Biochemist: Which surface does this nanobody cover on its target, a NIPSNAP family protein from Halopseudomonas?

The target sequence is: MITCHVKYVIDPYQLAAFERYSRQWIGIVGRMGGVHHGYFLPSEGANNVAYCLFSFPSLADYERYRQQAAEDAECVRLVEEATALKFIVSYERSFVRPVLESL

The starting binder is: QVQLQESGGGSVQAGGSLRLSCVASGSILSLYDVDWYRQAPGKQRELVAGISDRGRTNYGDFVKGRFTISRDNAKNTVYLQMDSLKPEDTAVYYCAASLDFMGDGPLRYWGHGTQVTVSS

This is the structural model for those sequences.
């Protein structure tokens, strides 16, 4: 199992738009064979940094998810909206090995 | 799904002109970087011209001022004006649109191509 960790720098005046975007991606990852561990938005500290974590069985499964997302109408609409509104300023993606409690 | 359709190809004599069009369905093309590529039989696909979502243009070295890329957002269309055509410009011309998936990486979509034939 491999976990995708994404750090987002977001527009702090558009947190509501980022939250709406995030809720939809949780569902998308699930229906494309992944497990989403959630988005984490600003609470205390920096007001413009968010994170998400989601997992696939392998990097090959992650790459299949990316290809499937590119052809998915819901994903394209979400990315077009994010591009138009510019609420994601930048991102950093990394892949990590999870240590998760079973049960 | 993003679908691109090229049109405006055909046969023309050397020194002539053609105007290619690229129209998108299922998407807002003004959000995309759009490129024209060409491929002659037995050759690799090569960049002809590009226009960014902000209107910045670039051209392949072989163009030498003969071609102009432009965008009409009201018509959801990108054009390639090709002037002073040469027989070596004979190829299938493809439209490609690119969008950066924020946090998920860049994606590119291709049209089916339109034939341009330049006879001497």
């Amino acid at each position: 199992m491999i976990t995708c960790h994404v750090k987002y720098v977001i527009d702090p005046y558009q947190l509501a738009a980022f939250e709406r975007y995030s809720r939809q991606w949780i569902g998308i990852v699930g229906r494309m064979g992944g497990v989403h561990h959630g988005y984490f938005l600003p609470s205390e500290g920096a007001n413009n940094v968010a994170y998400c974590l989601f997992s696939f069985p392998s990097l090959a499964d992650y790459e299949r998810y990316r290809q499937q997302a590119a052809e998915d109408a819901e994903c394209v609409r979400l990315v077009e909206e994010a591009t138009a509104l510019k609420f994601i300023v930048s991102y950093e993606r990394s892949f990590v090995r999870p240590v998760l409690e079973s049960l | 799904q993003v679908q691109l359709q090229e049109s405006g190809g055909g046969s023309v004599q050397a020194g002539g002109s053609l105007r290619l069009s690229c129209v998108a369905s299922g998407s807002i093309l003004s959000l995309y970087d759009v490129d024209w590529y060409r491929q002659a039989p037995g050759k690799q696909r090569e960049l002809v011209a590009g226009i960014s979502d902000r209107g910045r243009t670039n051209y392949g070295d072989f163009v030498k001022g003969r071609f102009t890329i432009s965008r009409d957002n009201a018509k959801n269309t990108v054009y390639l004006q090709m002037d002073s055509l040469k027989p070596e410009d004979t190829a299938v011309y493809y439209c490609a649109a690119s969008l950066d998936f924020m946090g998920d990486g860049p994606l590119r979509y291709w049209g089916h191509g339109t034939q341009v034939t330049v006879s001497s």

Structural biologist: It lies mainly along the target's helical stretch from R66 to A84, with CDR3 reaching toward R93 on a strand. Numbering runs sequentially along each chain, without an antibody scheme. All structures and outcomes here are computed predictions, untested by experiment.

Biochemist: Each mutant carries two swaps in the binder. With G103R and G105S, is binding up, down or flat?

Structural biologist: Down, in the prediction, so the start remains the parent sequence. In CDR3, G103 makes a backbone hydrogen bond to the target's R93, while G105 only grazes target R66, Y91 and R93. The mutant cannot be placed reliably. Perhaps the loop needs glycine's small size or flexibility at one or both positions.

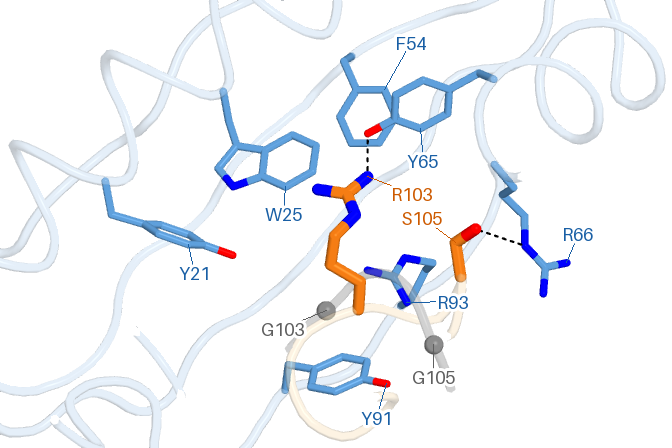
G103R and G105S, with old side chains gray, new ones orange and target residues, including R66, Y91 and R93, blue. In every panel, a dashed line is a polar contact in that particular model; the text counts only contacts that most of the models share.

Biochemist: If the binder carries L31F and L107I, does binding get stronger?

Structural biologist: Yes, it is predicted to get much stronger, and this becomes the parent sequence. In CDR1, F31 keeps leucine's contacts with target E80 and A84 and adds T83. In CDR3, I107 still rests on target A70 and also reaches R66. Elsewhere, binder M102 gains a backbone hydrogen bond to target Y91. Broader packing along the helices may help, though I cannot credit either swap alone.

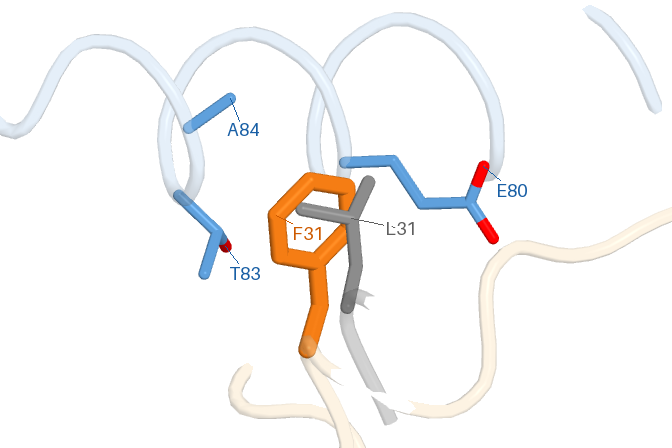
L31F beside target E80, T83 and A84.

Biochemist: Is binding impaired by F101L with P106S?

Structural biologist: Yes, modelled binding is severely impaired, and neither swap is kept. The F101 ring lies against target A69, A70, C75, V76 and V79, and the P106 backbone bonds to target R66. No trustworthy arrangement emerges for the mutant. Leucine may underfill that hydrophobic patch, or serine may loosen a loop that proline stiffens.

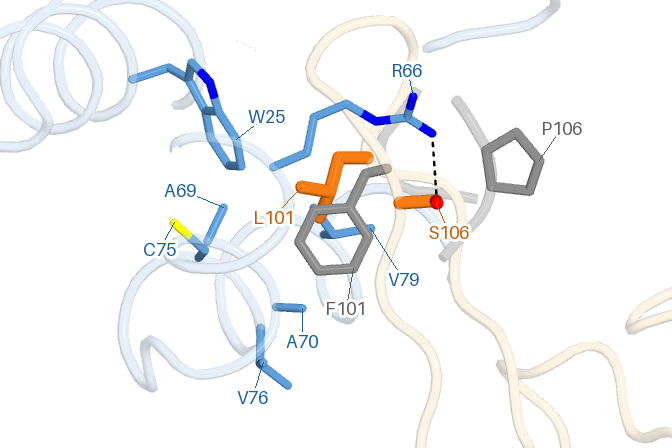
F101L and P106S with target residues including R66, A69, C75 and V79.

Biochemist: For I28L with G103A, which direction does binding take?

Structural biologist: Steeply downward, by the prediction, so the parent sequence stands. Binder I28 bonds to target E80 through its backbone, and G103 sits close to target V6, Y8, Y91 and R93. The mutant's position is too uncertain to read contacts from. Even a methyl group at 103 might disturb the turn, but I28L could also be responsible.

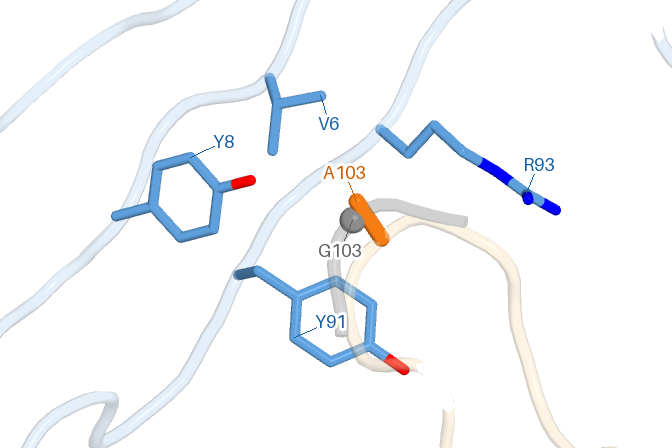
G103A near target V6, Y8, Y91 and R93.

Biochemist: Up, down or flat for Y32S with D104L?

Structural biologist: Flat, as computed, and the parent sequence stays. Serine gives up the hydrogen bond and packing that Y32 has with target E80. L104 trades aspartate's hydrogen bonds to target Y62 and Y65 for added packing on W25 and R66. A loss in CDR1 may be offsetting a gain in CDR3.

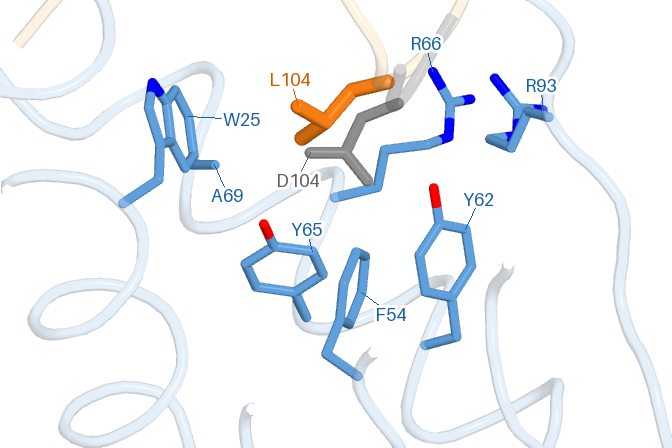
D104L among target residues including W25, Y62, Y65 and R66.

Biochemist: Would M102D with D104P make binding stronger?

Structural biologist: Yes, stronger binding is predicted, and both enter the parent sequence. M102 lies against target A82, T83 and I88, whereas D102 hydrogen bonds to target Y8 and Y21, whose hydroxyls suit a carboxylate. P104 loses aspartate's side-chain bonds but nestles against target W25, Y65, R66 and A69. Binder F101 and G103 gain backbone bonds too, suggesting that the whole loop seats better.

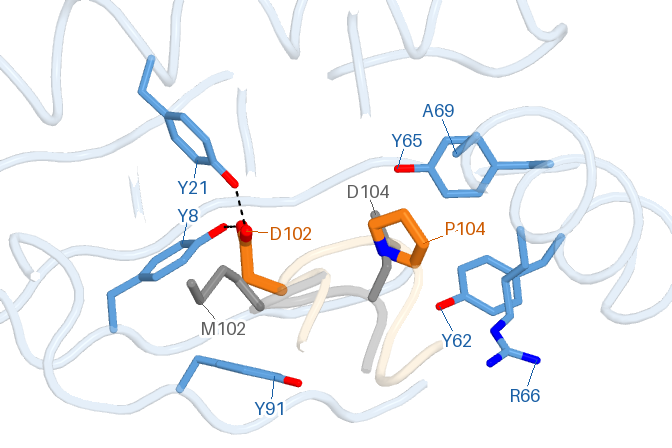
M102D and D104P with target residues including Y8, Y21, Y65 and R66.

Biochemist: Do S27H and S98T impair binding?

Structural biologist: Not at all; predicted binding is enhanced, and both carry forward. S27 only brushes the target's E80, while the longer histidine hydrogen bonds to it. Binder L99 also gains contact with that glutamate, although I28 loses its backbone bond there. Position 98 has no lasting target contact either way, so histidine is the more visible explanation, though an unproven one.

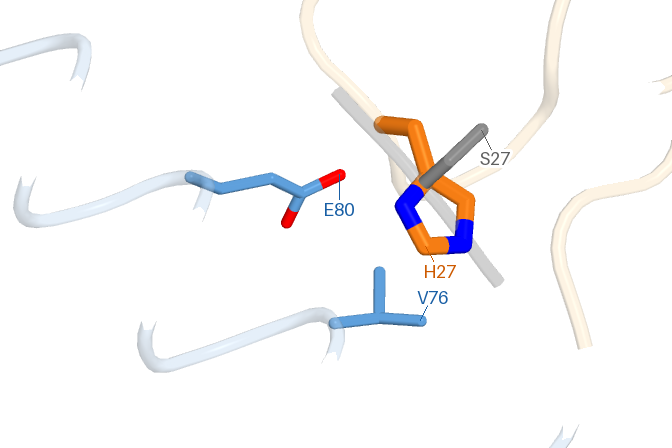
S27H beside target V76 and E80.

Biochemist: Which way does binding move with G103R and I107L?

Structural biologist: Sharply downward in the model, so both are dropped. Arginine reaches target W25, Y39, C52 and F54 and hydrogen bonds to H36 and Y39. However, glycine's backbone bond to target R93 disappears, as does the one from binder F101 to target Y91. L107 touches the same residues as isoleucine. I suspect that accommodating a bulky, charged side chain costs more than its new contacts return.

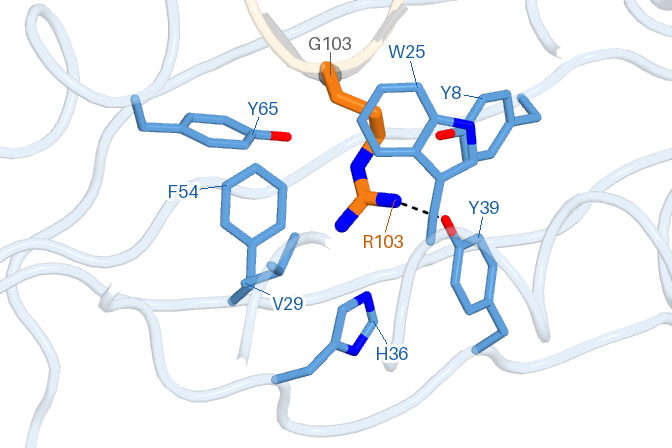
G103R among target residues including W25, H36, Y39 and F54.

Biochemist: Take P104D with P106S: up, down or flat?

Structural biologist: Far down, computationally, leaving the parent sequence unchanged. Aspartate recovers its hydrogen bonds to target Y62 and Y65 but loses proline's packing on W25, R66 and A69. S106 keeps the backbone bond to target R66, while binder F101 loses its hold on target W25 and Y91. Removing both prolines plausibly sacrifices loop rigidity as well as nonpolar contact.

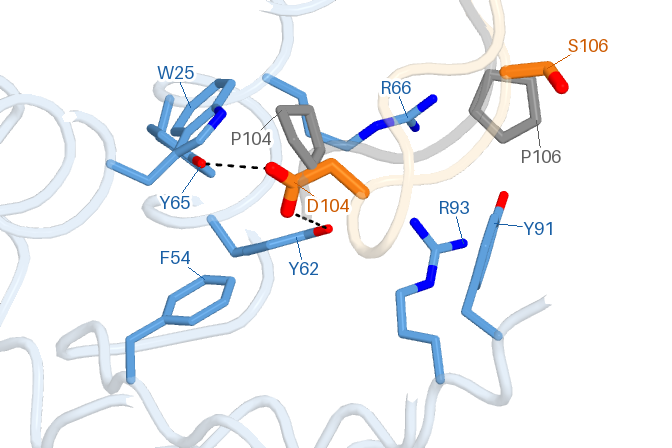
P104D and P106S with target residues including W25, Y62, Y65 and R66.

Biochemist: If the binder carries D102Y and Y109N, does it bind more strongly?

Structural biologist: No, binding is expected to weaken greatly, and neither is retained. Y102 bonds to target T83 and lies against I88 and Y91, abandoning aspartate's bonds to Y8 and Y21. At 109, the shorter asparagine loses tyrosine's packing and hydrogen bond with target A70. Either loss could account for the decline.

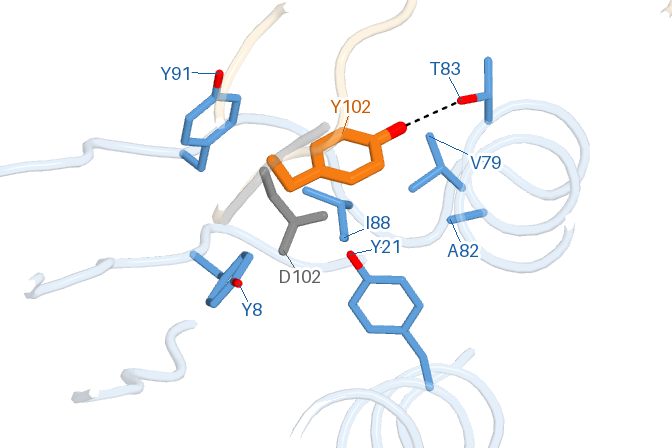
D102Y with target residues including Y8, Y21, T83 and I88.

Biochemist: Is binding impaired by F31L with R108K?

Structural biologist: No, it is predicted to improve, and this becomes the parent sequence. Leucine now covers the same target residues as phenylalanine, E80, T83 and A84, and neither residue at binder position 108 steadily touches the target. The contacts don't explain the gain, but they suggest that the ring at 31 is dispensable.

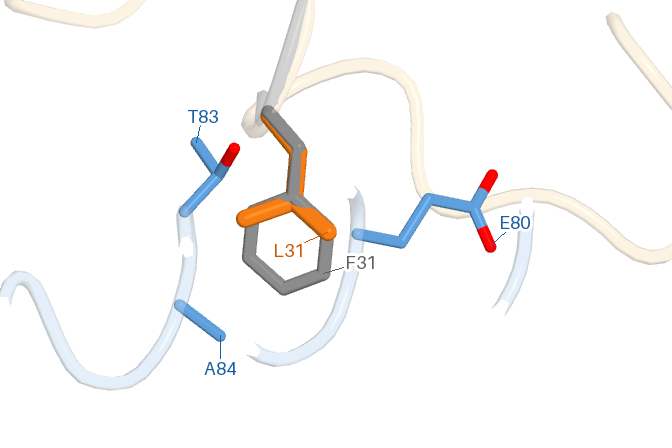
F31L beside target E80, T83 and A84.

Biochemist: What is the direction of any change with D102V and G105W?

Structural biologist: Downward: computed binding deteriorates badly, so the parent sequence holds. Valine cannot make aspartate's hydrogen bonds to target Y8 and Y21, and tryptophan adds great bulk where G105 just skims target Y62, R66, Y91 and R93. Lost bonds and crowding are only inferences, since the mutant has no dependable placement.

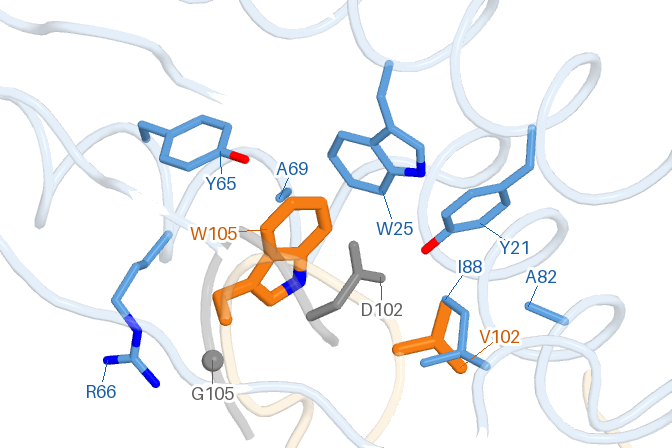
D102V and G105W laid onto the earlier design's pose, near target residues including Y21, W25, R66 and I88.

Biochemist: Is binding up, down or flat with Y32R and D102R?

Structural biologist: Down a long way, in the prediction, and both are discarded. The swaps remove the tyrosine that bonds to target E80 and the carboxylate that bonds to target Y8 and Y21. Arginine at 32 might in principle pair with that glutamate, but there is no reliable complex to show it. At 102, its length and reversed charge may fit poorly.

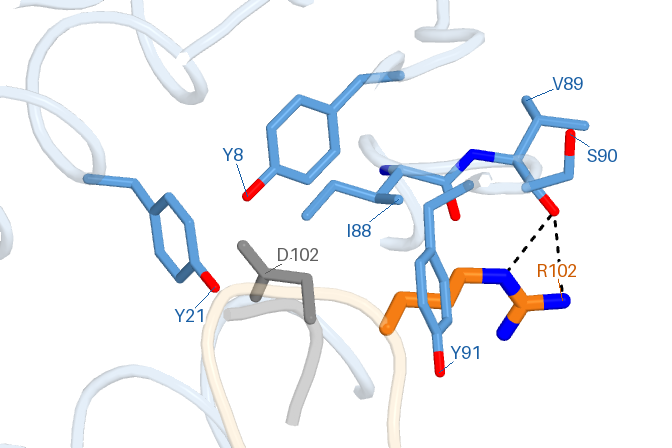
D102R near target residues including Y8, Y21, I88 and Y91.

Biochemist: Would D102E with I107L strengthen binding?

Structural biologist: No, modelled binding weakens instead, so the parent sequence stays. Glutamate keeps aspartate's charge, packing partners and bond to target Y21, but loses the bond to Y8. Binder F101 also loses its backbone bond to target Y91. The extra methylene may spoil the geometry, though L107 could contribute despite still touching target R66 and A70.

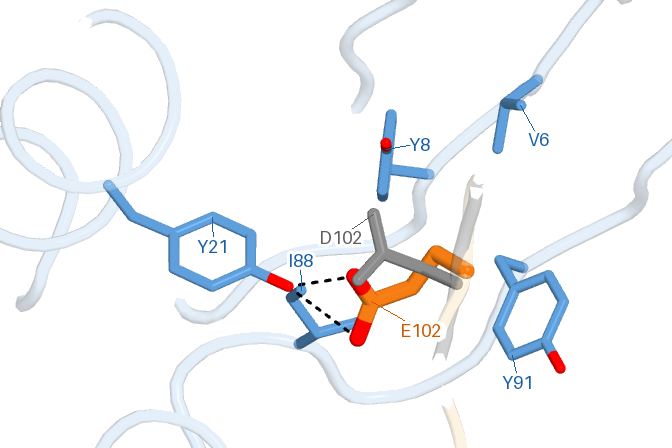
D102E among target V6, Y8, Y21, I88 and Y91.

Biochemist: Does F101W with D102F impair binding?

Structural biologist: Yes, it is predicted to, and neither swap stays. W101 covers phenylalanine's patch plus target A70, but lacks the backbone bond to Y91. F102 leaves target Y8 and Y21, settling against A82, I88 and Y91. Binder G103 and P104 lose their backbone bonds to target Y62, so the larger rings seem to shift the loop.

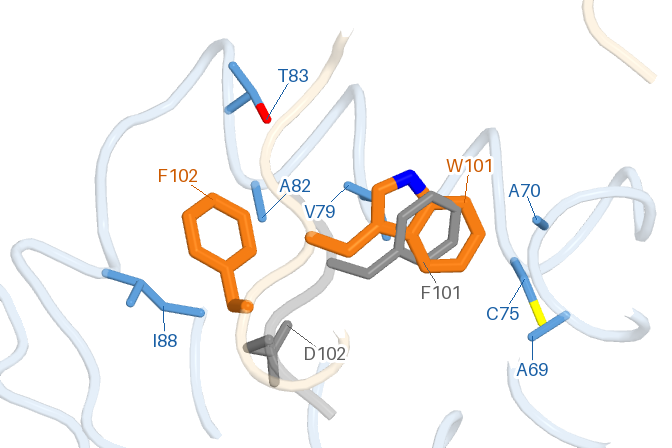
F101W and D102F with target residues including A70, V79, A82 and I88.

Biochemist: For L99I with G105N, which way does binding go?

Structural biologist: Strongly downward, as modelled, so the parent sequence is unchanged. Isoleucine exchanges leucine's contact with target V76 for T83, and N105 adds a backbone bond to target R66. Binder D102 gains a salt bridge with target R93 but loses its bond to Y21 and packing on Y8. Replacing the glycine may reshape the turn and pull the aspartate out of place.

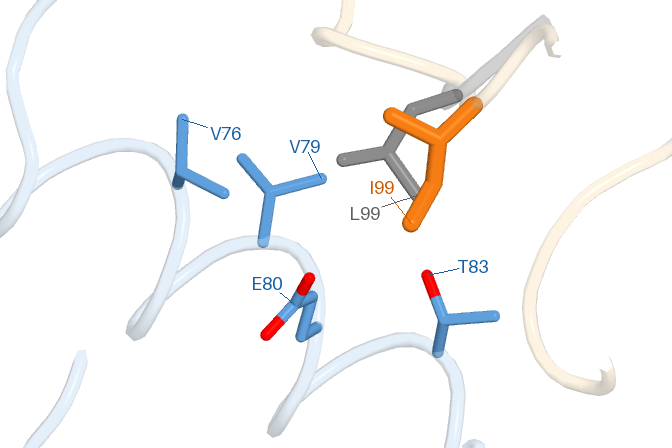
L99I beside target V76, V79, E80 and T83.

Biochemist: Up, down or flat for P104V with P106F?

Structural biologist: Down, by the prediction, and neither is adopted. Valine keeps proline's backbone bonds and adds one to target R93, but no longer meets W25 or A69. Binder F101 loses those same partners. F106 gives up the backbone bond to target R66 and hardly contacts it. The prolines probably help shape the loop for close packing.

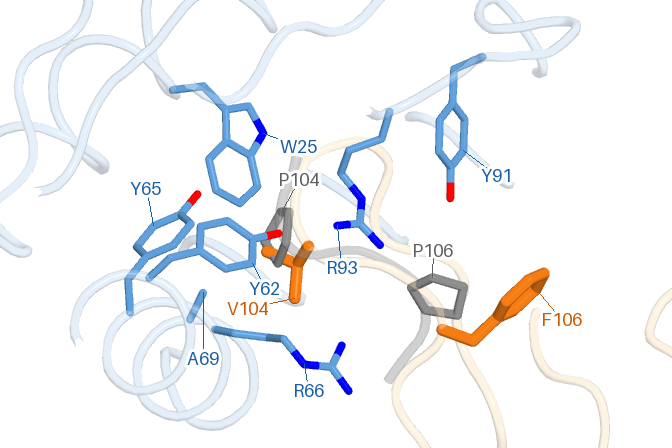
P104V and P106F with target residues including W25, Y65, R66 and A69.

Biochemist: Which design comes out best overall?

Structural biologist: The parent sequence carrying S27H, S98T, M102D, D104P, L107I and R108K, with position 31 back at leucine. It is predicted to bind far better than the start, and its interface is modelled with confidence.

Its sequence is: QVQLQESGGGSVQAGGSLRLSCVASGHILSLYDVDWYRQAPGKQRELVAGISDRGRTNYGDFVKGRFTISRDNAKNTVYLQMDSLKPEDTAVYYCAATLDFDGPGPIKYWGHGTQVTVSS

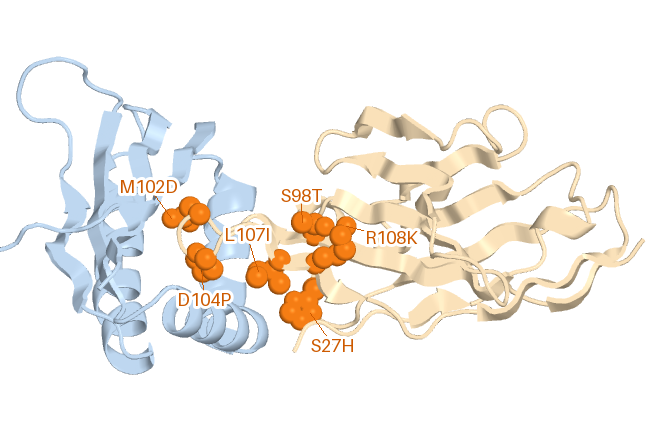
The whole final complex, with the target pale blue, the binder pale orange and side chains that differ from the start as orange spheres.

Biochemist: So what does this target want from a binder?

Structural biologist: The predictions favor a compact, precisely shaped CDR3. That means phenylalanine at 101 against target W25, A69, C75, V76 and V79, a short carboxylate at 102 for target Y8 and Y21, and proline at 104 against target W25 and Y65. Glycines at 103 and 105 and proline at 106 appear to support the loop's backbone bonds to target Y62, R66 and R93.

Around that core, they favor hydrogen bond donors at binder 27 and 32 for target E80, aliphatic side chains at binder 31, 99 and 107 along the helices, and tyrosine at 109 beside target A70. They argue against replacing those glycines or prolines, or exchanging D102 for something longer, hydrophobic or positive, even when new contacts appear. Because the swaps come in pairs, each single-position preference remains an inference.